# Mutations in a minibinder against spore germination protein XC

The target was spore germination protein XC from Anoxybacillus, possibly a single domain of the full protein. The binding site centered on a target strand running from Gly16 to His21, flanked by Arg22, Asn24, Gln26 and Cys28 and by a patch that included Asp128, Gln131, Asn134, Tyr137 and Trp144.

Target sequence: MLIYSKKEKPMLKMDGVCFLHRYNKQACIPRRQLDGLRWVTKGTERTPIYIQPNGKMIGTLVVRGPKASVSYEIKDGRPVFTVDVQATGSIIELLKNMPEKQIIEYATKTVKKEIEDLFQLGVKEGIDTLQLSNALYRQNVNDWPKYTTNGLVPLTKDTLGKINVKLSIDTYRKSKK

Starting binder, 66 residues: SLVYILTYSELNYLRNIAEALYENGATEEEIKEAAKDASKVLKSFSAEDVFDILETLIKIIKRENQ

In silico complex, binder last:
């Protein structure tokens, strides 16, 4: 990954993504502000969660193939969305003893926080970072024009209701005792 | 789809195509053909998605040139 281009050479850009809204809105944001995308974007194959309960890394949970789905309900005339994430991970190493249940709780909080931060960035920037408008369109084309403005659902703090995370740890069973 | 998420590489690739389409005054059918071809390179997107992206980029490019 490269940072700049010079004179006659192709420009080398920081890693990141661009959001393109069908009605001529474009914004590009560096990957560092978009940690939550790994949970809600198709094609994430393997991604690490570093277990750092006191800011010091004690282990790594490698999550494989997270899958997200989006549902909504109408409350007080506005759509309120729920994001469900399902994922399986493996513990690579632990430098400090930590029960599996506590690792799952830590990782669940990490996933929820990253998705929430991504949504809040979208609220600040006017960008549908979680593609909630797409979900509404796909699930109910008749509701879509009622609850969108220029093709976008309202981007307020109340638009995202719940983030549910089902995370399991796929630790080996028979080869390690 | 209404909101597309593109890597910098994907955006650069499609923007170069959109610039060529704009400069040549491409018809809707020519844009559809280009979208079909580009969707074979960008396997993340259907031809319909790429068509929407190219039309959007052409409108942005047109606005930039005004």
């Amino acid at each position: 990954m490269l940072i700049y281009s010079k004179k006659e050479k192709p420009m080398l850009k920081m890693d990141g993504v661009c959001f393109l809204h069908r009605y001529n809105k474009q914004a590009c944001i560096p990957r560092r502000q978009l940690d939550g995308l790994r949970w809600v974007t198709k094609g994430t194959e393997r991604t690490p969660i570093y277990i750092q309960p006191n800011g010091k890394m004690i282990g790594t949970l490698v999550v494989r193939g997270p899958k997200a789905s989006v549902s909504y309900e109408i409350k007080d005339g506005r759509p309120v969305f729920t994001v469900d994430v399902q994922a399986t991970g493996s513990i690579i190493e632990l430098l400090k003893n930590m029960p599996e249940k506590q690792i799952i709780e830590y990782a669940t909080k990490t996933v929820k926080k990253e998705i929430e931060d991504l949504f809040q960035l979208g609220v600040k920037e006017g960008i549908d970072t979680l593609q909630l408008s797409n979900a509404l369109y796909r699930q109910n084309v008749n509701d879509w024009p009622k609850y969108t403005t220029n093709g976008l659902v309202p981007l307020t703090k109340d638009t995202l209701g719940k983030i549910n995370v089902k995370l399991s740890i796929d630790t080996y069973r028979k080869s390690k005792k | 789809s209404l909101v597309y998420i593109l890597t910098y590489s994907e955006l650069n690739y499609l923007r170069n195509i959109a610039e060529a389409l704009y400069e040549n005054g491409a018809t809707e059918e020519e844009i559809k053909e280009a979208a079909k071809d580009a969707s074979k390179v960008l396997k993340s997107f259907s031809a319909e998605d790429v068509f929407d992206i190219l039309e959007t980029l052409i409108k942005i490019i047109k606005r930039e040139n005004q």

In the starting design, a short binder strand paired with the target's strand through backbone hydrogen bonds, from binder Tyr4 to target Leu20 and from binder Leu6 to target Cys18. The binder's N-terminal loop lay near target Gln131 and Asn134, its first helix near Cys18, and its third helix across Leu20, Arg22 and Asn24. All structures and outcomes described here were computed from models of the interface, and none was measured. Each candidate was built on the current lead, initially the starting design, and compared with it.

## Ile5Phe

Ile5Phe was predicted to bind worse. In the binder's strand, Ile5 had packed against target Val17, Phe19, Leu37 and Gln131, a largely hydrophobic group. Phenylalanine gave no reliable model of the complex. Its rigid ring may have been too large for that space, and isoleucine, being branched at the beta carbon, is also well suited to strands.

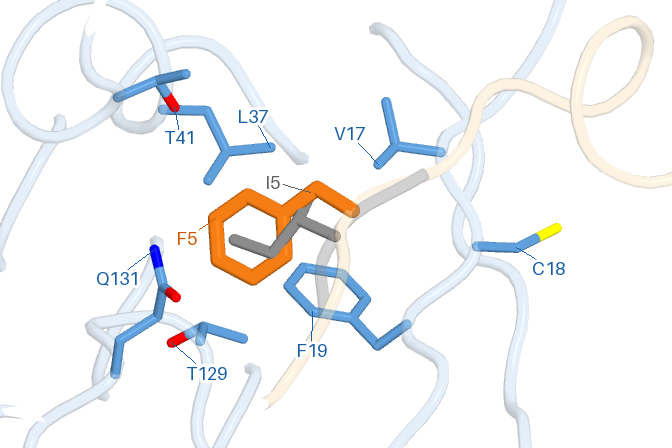
Ile5Phe near target Val17, Phe19, Leu37 and Gln131, with the old side chain in gray, the new one in orange and target residues in blue. The close-ups each come from a single predicted structure, whose polar contacts are dashed; only those that persist from model to model count as bonds in the text.

## Thr56Arg

Predicted affinity was lower with Thr56Arg. From the binder's third helix, Thr56 had rested on target Leu20 and hydrogen-bonded to the backbone of Arg22. The mutant could not be placed with confidence. A long, positively charged side chain may fit poorly where a compact hydroxyl-bearing one had served, particularly beside a target arginine.

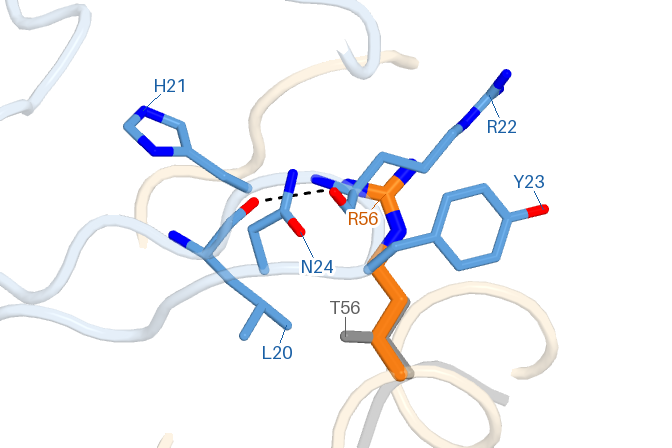
Thr56Arg with target Leu20, His21, Arg22 and Asn24.

## Val3Ala/Leu6Met

Val3Ala/Leu6Met was predicted to be damaging. Binder Val3 had packed on target Asp128 and Gln131 and made backbone hydrogen bonds to Gln131 and Asn134, while binder Leu6 had paired with Cys18 and leaned on Leu20. Alanine offers less packing surface and methionine is more flexible, but the binding mode was uncertain and the two effects could not be separated.

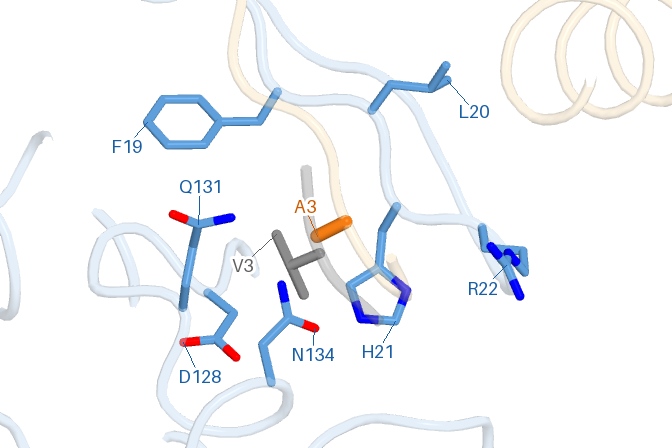
Val3Ala with target Phe19, Asp128, Gln131 and Asn134.

## Val3His

Val3His alone was also predicted to bind worse, again without a dependable placement. Histidine put a polar ring where the binder's valine had fitted against target Asp128 and Gln131. Together with the previous candidate, this suggested a position suited to a compact, branched side chain.

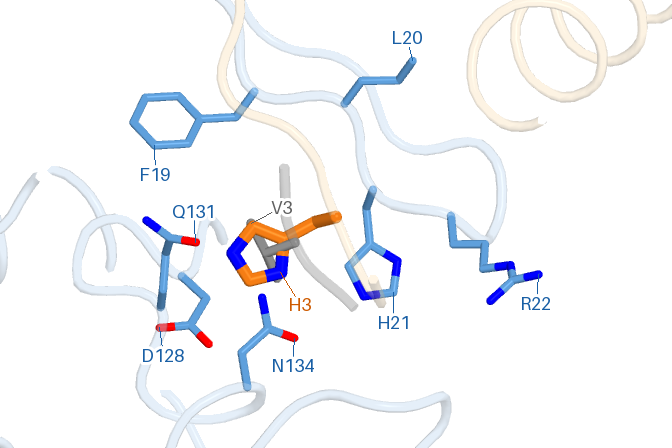
Val3His with target His21, Asp128, Gln131 and Asn134.

## Asn65Glu

Asn65Glu left predicted affinity essentially unchanged. Neither residue, near the end of the binder's third helix, made a persistent contact with the target, so the added negative charge had no evident partner. The mutation was not kept.

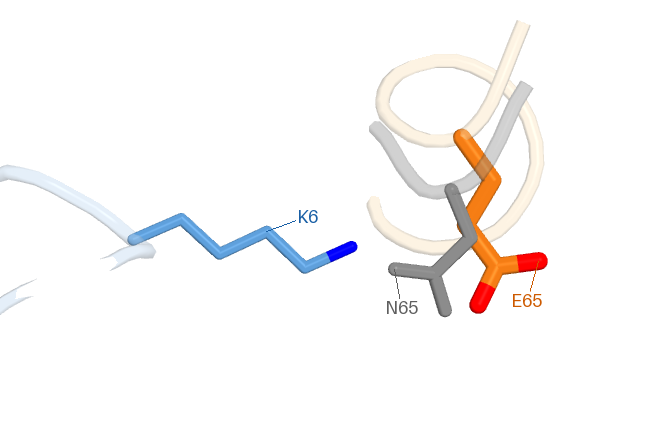
Asn65Glu with target Lys6.

## Ser1Trp

Ser1Trp was predicted to be tolerated, with no clear gain. The binder's first residue had only grazed target Arg22 and Asn134, whereas tryptophan packed on Asn134 and Arg138. Extra contact at a probably mobile chain end seemed to be worth little, and the starting design remained the current lead.

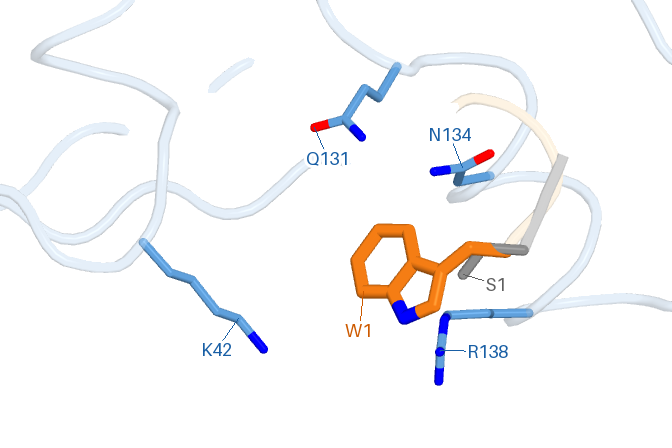
Ser1Trp with target Gln131, Asn134 and Arg138.

## Leu11His/Ile61Val/Arg63Gln

Leu11His/Ile61Val/Arg63Gln was predicted to bind far better and became the current lead. In the binder's first helix, His11 preserved leucine's packing on target Cys18 and added a hydrogen bond to Gln26. In the third helix, position 61 stayed clear of the target, and Gln63 only brushed Asn24, on which arginine had packed.

Elsewhere, binder Ile60 gained contact with target Gln26, binder Leu2 traded its backbone hydrogen bond to Asn134 for packing, and binder Leu6 lost its packing on Leu20. Histidine's ability to both pack and hydrogen-bond offered a plausible explanation for the gain, although no candidate isolated it.

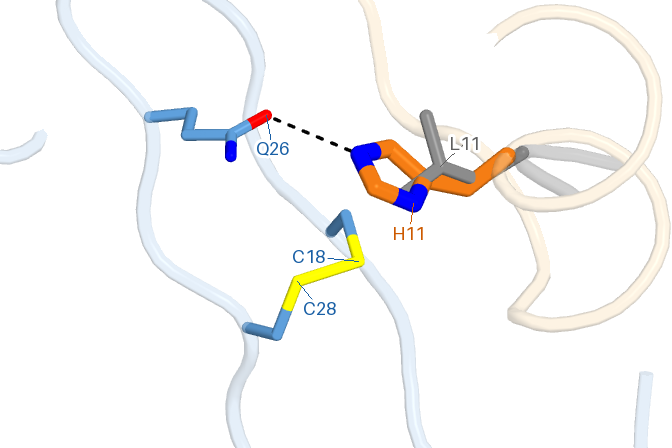
Leu11His with target Cys18, Gln26 and Cys28.

## Tyr8Asn/Asp52Asn

Predicted affinity fell sharply with Tyr8Asn/Asp52Asn. Tyr8, in the binder's first helix, had covered target Asp15, Gly16, Val17, Cys18 and Cys28 and hydrogen-bonded to the backbone of Ile29. The smaller asparagine packed only on Gly16. In the third helix, neutralizing binder Asp52 removed a salt bridge to target Arg22 and left only marginal contact. Either loss could have contributed.

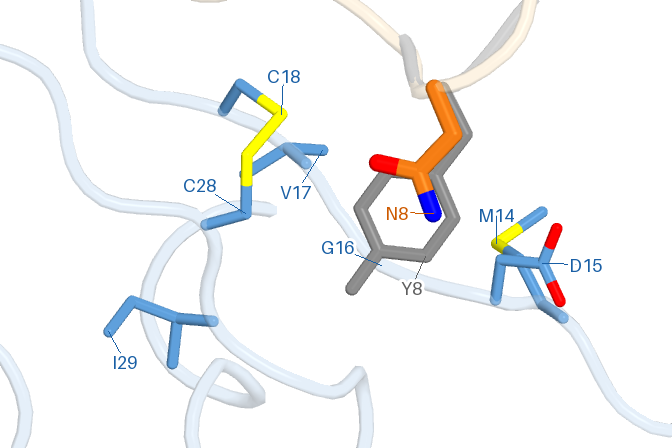
Tyr8Asn with target Asp15, Gly16, Val17, Cys18, Cys28 and Ile29.

## Lys59Gly

Lys59Gly was predicted to be advantageous and was carried into the current lead. This position in the binder's third helix made only glancing contact with target Asn24, both before and after. The contacts did not explain the gain, and glycine usually destabilizes helices, so the result offered no general rule.

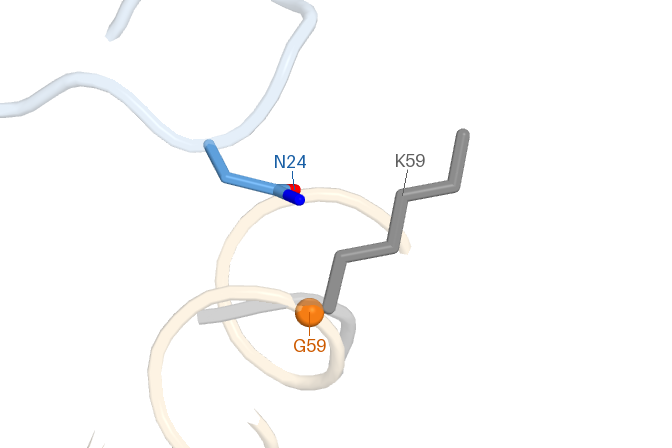
Lys59Gly with target Asn24.

## Leu2Asn

Leu2Asn was predicted to bind worse. In the binder's N-terminal loop, Leu2 had packed on target Trp144. Asparagine retained that contact and added a hydrogen bond to the backbone of target Gly151. The new bond may not have repaid the cost of stripping water from a polar amide beside an aromatic ring.

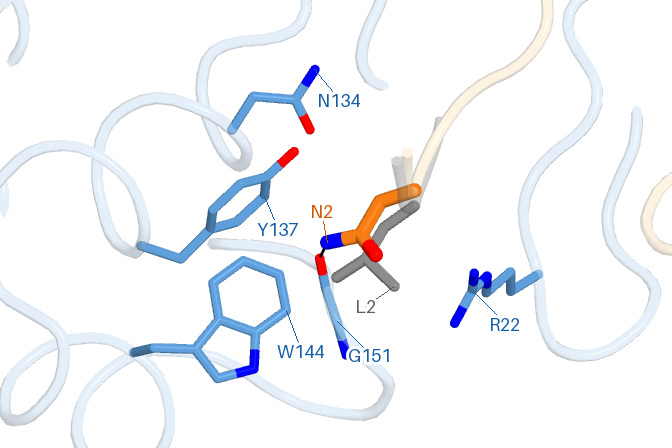
Leu2Asn with target Asn134, Tyr137, Trp144 and Gly151.

## Leu2His

With Leu2His, predicted affinity was much lower. Binder His2 still packed on target Trp144, and its backbone formed a hydrogen bond to Asn134. Both polar replacements had thus gained a hydrogen bond yet fared worse, which suggested that leucine's nonpolar character or shape mattered more here.

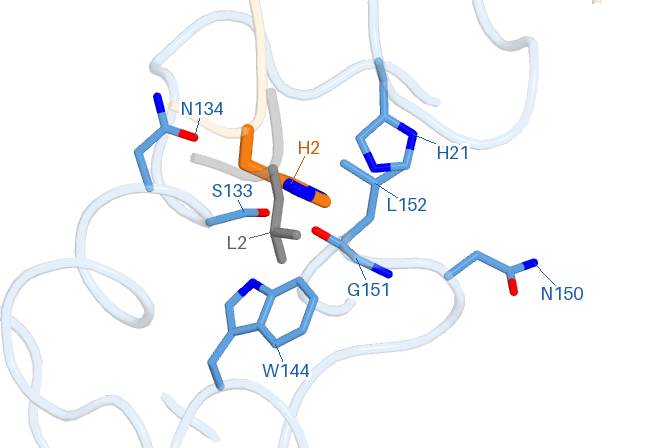
Leu2His with target Asn134, Trp144, Gly151 and Leu152.

## Tyr8Arg/His11Asn

Tyr8Arg/His11Asn was predicted to be damaging. Binder Arg8 kept the backbone hydrogen bond and packing that tyrosine had made with target Gly16, but lost Met14, Asp15, Val17, Cys18, Cys28 and the hydrogen bond to Ile29. Binder Asn11 reproduced histidine's contacts with Cys18 and Gln26.

Binder Glu55 gained a salt bridge to target Arg22, while binder Ile60 lost its packing on Asn24 and Gln26. The shrunken footprint at position 8 was a likely cause of the decline, though a contribution from Asn11 could not be excluded.

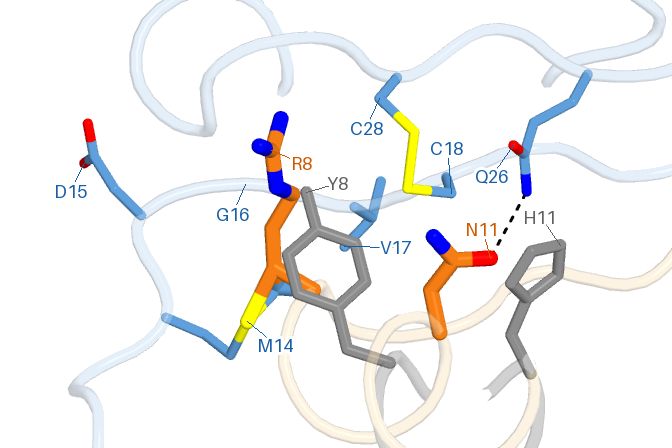
Tyr8Arg/His11Asn with target Gly16, Val17, Cys18, Gln26 and Cys28.

## Tyr4His/Tyr8Phe

Tyr4His/Tyr8Phe was predicted to bind better and became the current lead. In the binder's strand, His4 maintained the backbone pairing with target Leu20, which needs no particular side chain. Binder Phe8 retained packing on Asp15, Gly16, Val17, Cys18 and Cys28 and the backbone bond to Gly16. It lost contact with Met14 and, lacking a hydroxyl, packed on Ile29 instead of hydrogen-bonding to it. Binder Leu6 also regained its packing on Leu20.

The aromatic ring therefore appeared more important than the hydroxyl at position 8, but the gain could not be assigned to either mutation alone.

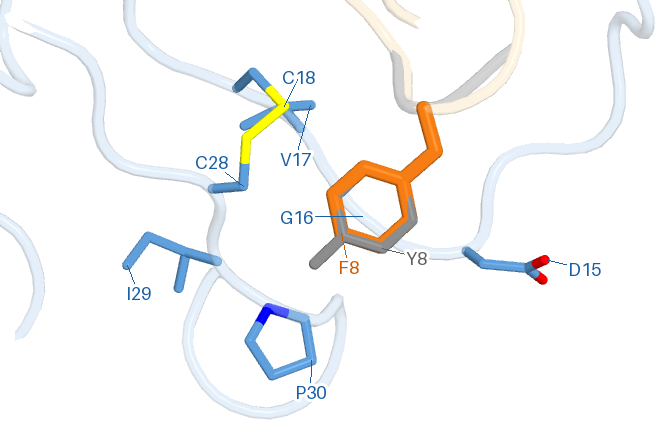
Tyr8Phe, with the old binder laid onto the new pose, beside target Gly16, Val17, Cys18, Cys28 and Ile29.

## Ile5Pro

Ile5Pro was predicted to bind far worse. Binder Ile5 had packed on target Val17, Phe19 and Gln131, and proline yielded no trustworthy arrangement of the complex. Proline restricts the backbone and lacks an amide hydrogen, so it probably distorted the strand between the two residues that paired with the target. Like phenylalanine, it lacked isoleucine's branched shape.

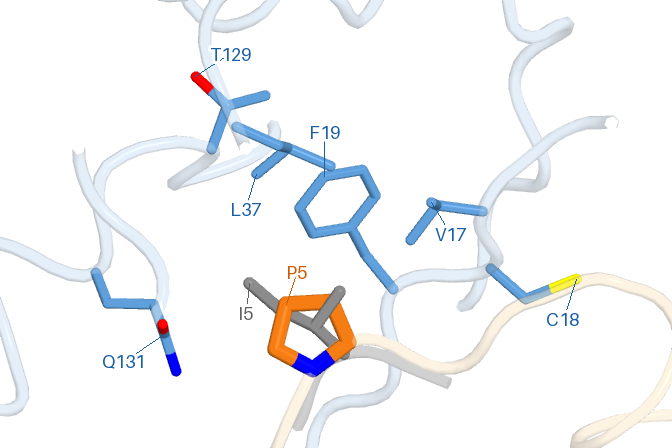
Ile5Pro with target Val17, Phe19, Leu37 and Gln131.

## Val3Tyr/Val41Tyr/Asp52Gly

A large drop in predicted affinity followed Val3Tyr/Val41Tyr/Asp52Gly. Binder Tyr3 still touched target His21, but gave up valine's packing on Asp128 and Gln131 and its backbone bonds to Gln131 and Asn134. It instead packed on Ser133, Asn134 and Gly151 and hydrogen-bonded to Trp144 and the Gly151 backbone. Binder Leu2 gained packing and a backbone bond with Arg22, and binder Phe8 reached Pro30.

Position 41, in the binder's second helix, stayed off the interface, and Gly52 lost what had become a faint contact with target Arg22. Displacement of the loop by the bulky tyrosine would fit the earlier results at position 3, although the other mutations might have disturbed the binder's fold.

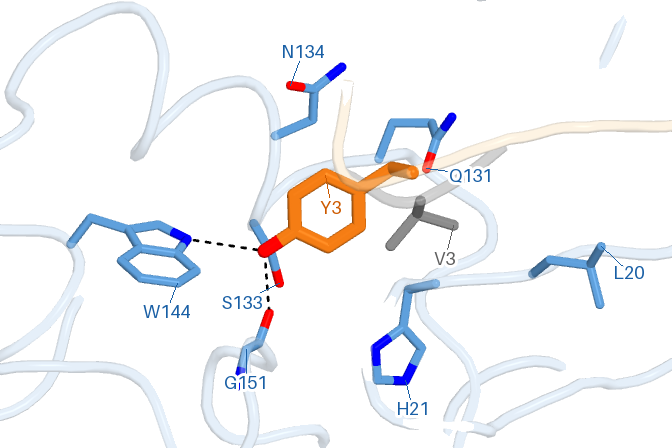
Val3Tyr with target His21, Gln131, Ser133, Asn134, Trp144 and Gly151.

## Leu6Met/Ile17Val/Lys40Ala

Leu6Met/Ile17Val/Lys40Ala was predicted to be severely damaging. Binder Met6 kept leucine's pairing with target Cys18 and packing on Leu20. Binder positions 17 and 40, in the first and second helices, made no lasting target contact, and binder His11 gained packing on Cys28. These contacts did not account for the loss. Poorer packing within the binder was possible, as was a cost from Leu6Met, which was never tested alone.

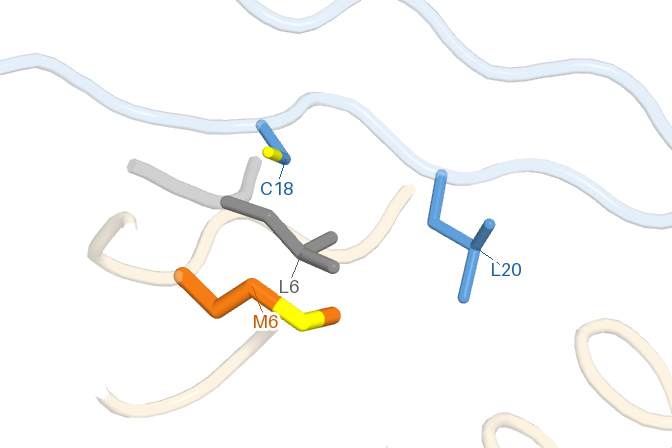
Leu6Met with target Cys18 and Leu20.

## The final design

The best design overall was the lead established by Tyr4His/Tyr8Phe, which carried Tyr4His/Tyr8Phe/Leu11His/Lys59Gly/Ile61Val/Arg63Gln relative to the start. It was predicted to bind far better than the starting design, and its interface was modelled with confidence.

Final sequence: SLVHILTFSEHNYLRNIAEALYENGATEEEIKEAAKDASKVLKSFSAEDVFDILETLIGIVKQENQ

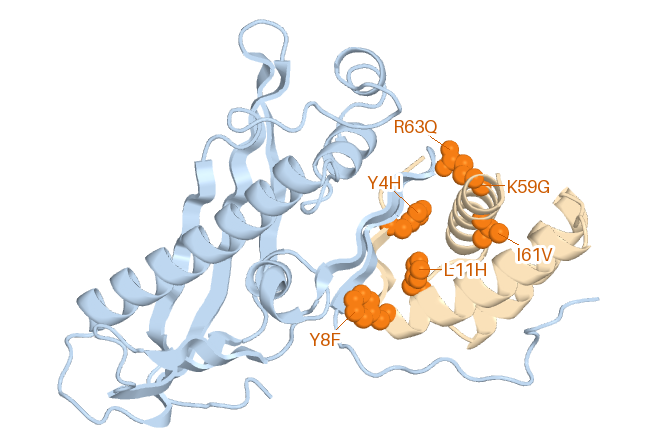
The final complex, with the target in pale blue, the binder in pale orange and side chains that differ from the start as orange spheres.

## What the predictions favored

The predictions favored a binder strand paired with target Leu20 and Cys18 through the backbones of positions 4 and 6, with branched, nonpolar side chains around that pairing. Binder Leu2 lay against Asn134 and Tyr137 in the final model, Val3 against His21, Asp128 and Gln131, Ile5 against Val17 and Phe19, and Leu6 against Leu20.

In the first helix, they favored an aromatic ring at binder position 8, spanning target Asp15 to Cys18, Cys28 and Ile29, and a residue at 11 able to pack on Cys18 while hydrogen-bonding to Gln26. Both preferences were inferred from combined mutations. The third helix completed the interface, with binder Leu57 on target Leu20, Ile60 on Asn24 and Gln26, and Gln63 on Asn24.

The predictions argued against polar residues at binder position 2, bulky rings at 3 and 5, proline in the strand and arginine at 56. Less directly, they disfavored alanine at 3, methionine at 6, asparagine or arginine at 8, and replacing Asp52. Added contacts at the N-terminal end brought no predicted benefit, and new hydrogen bonds did not appear to compensate for giving up well-fitted nonpolar packing.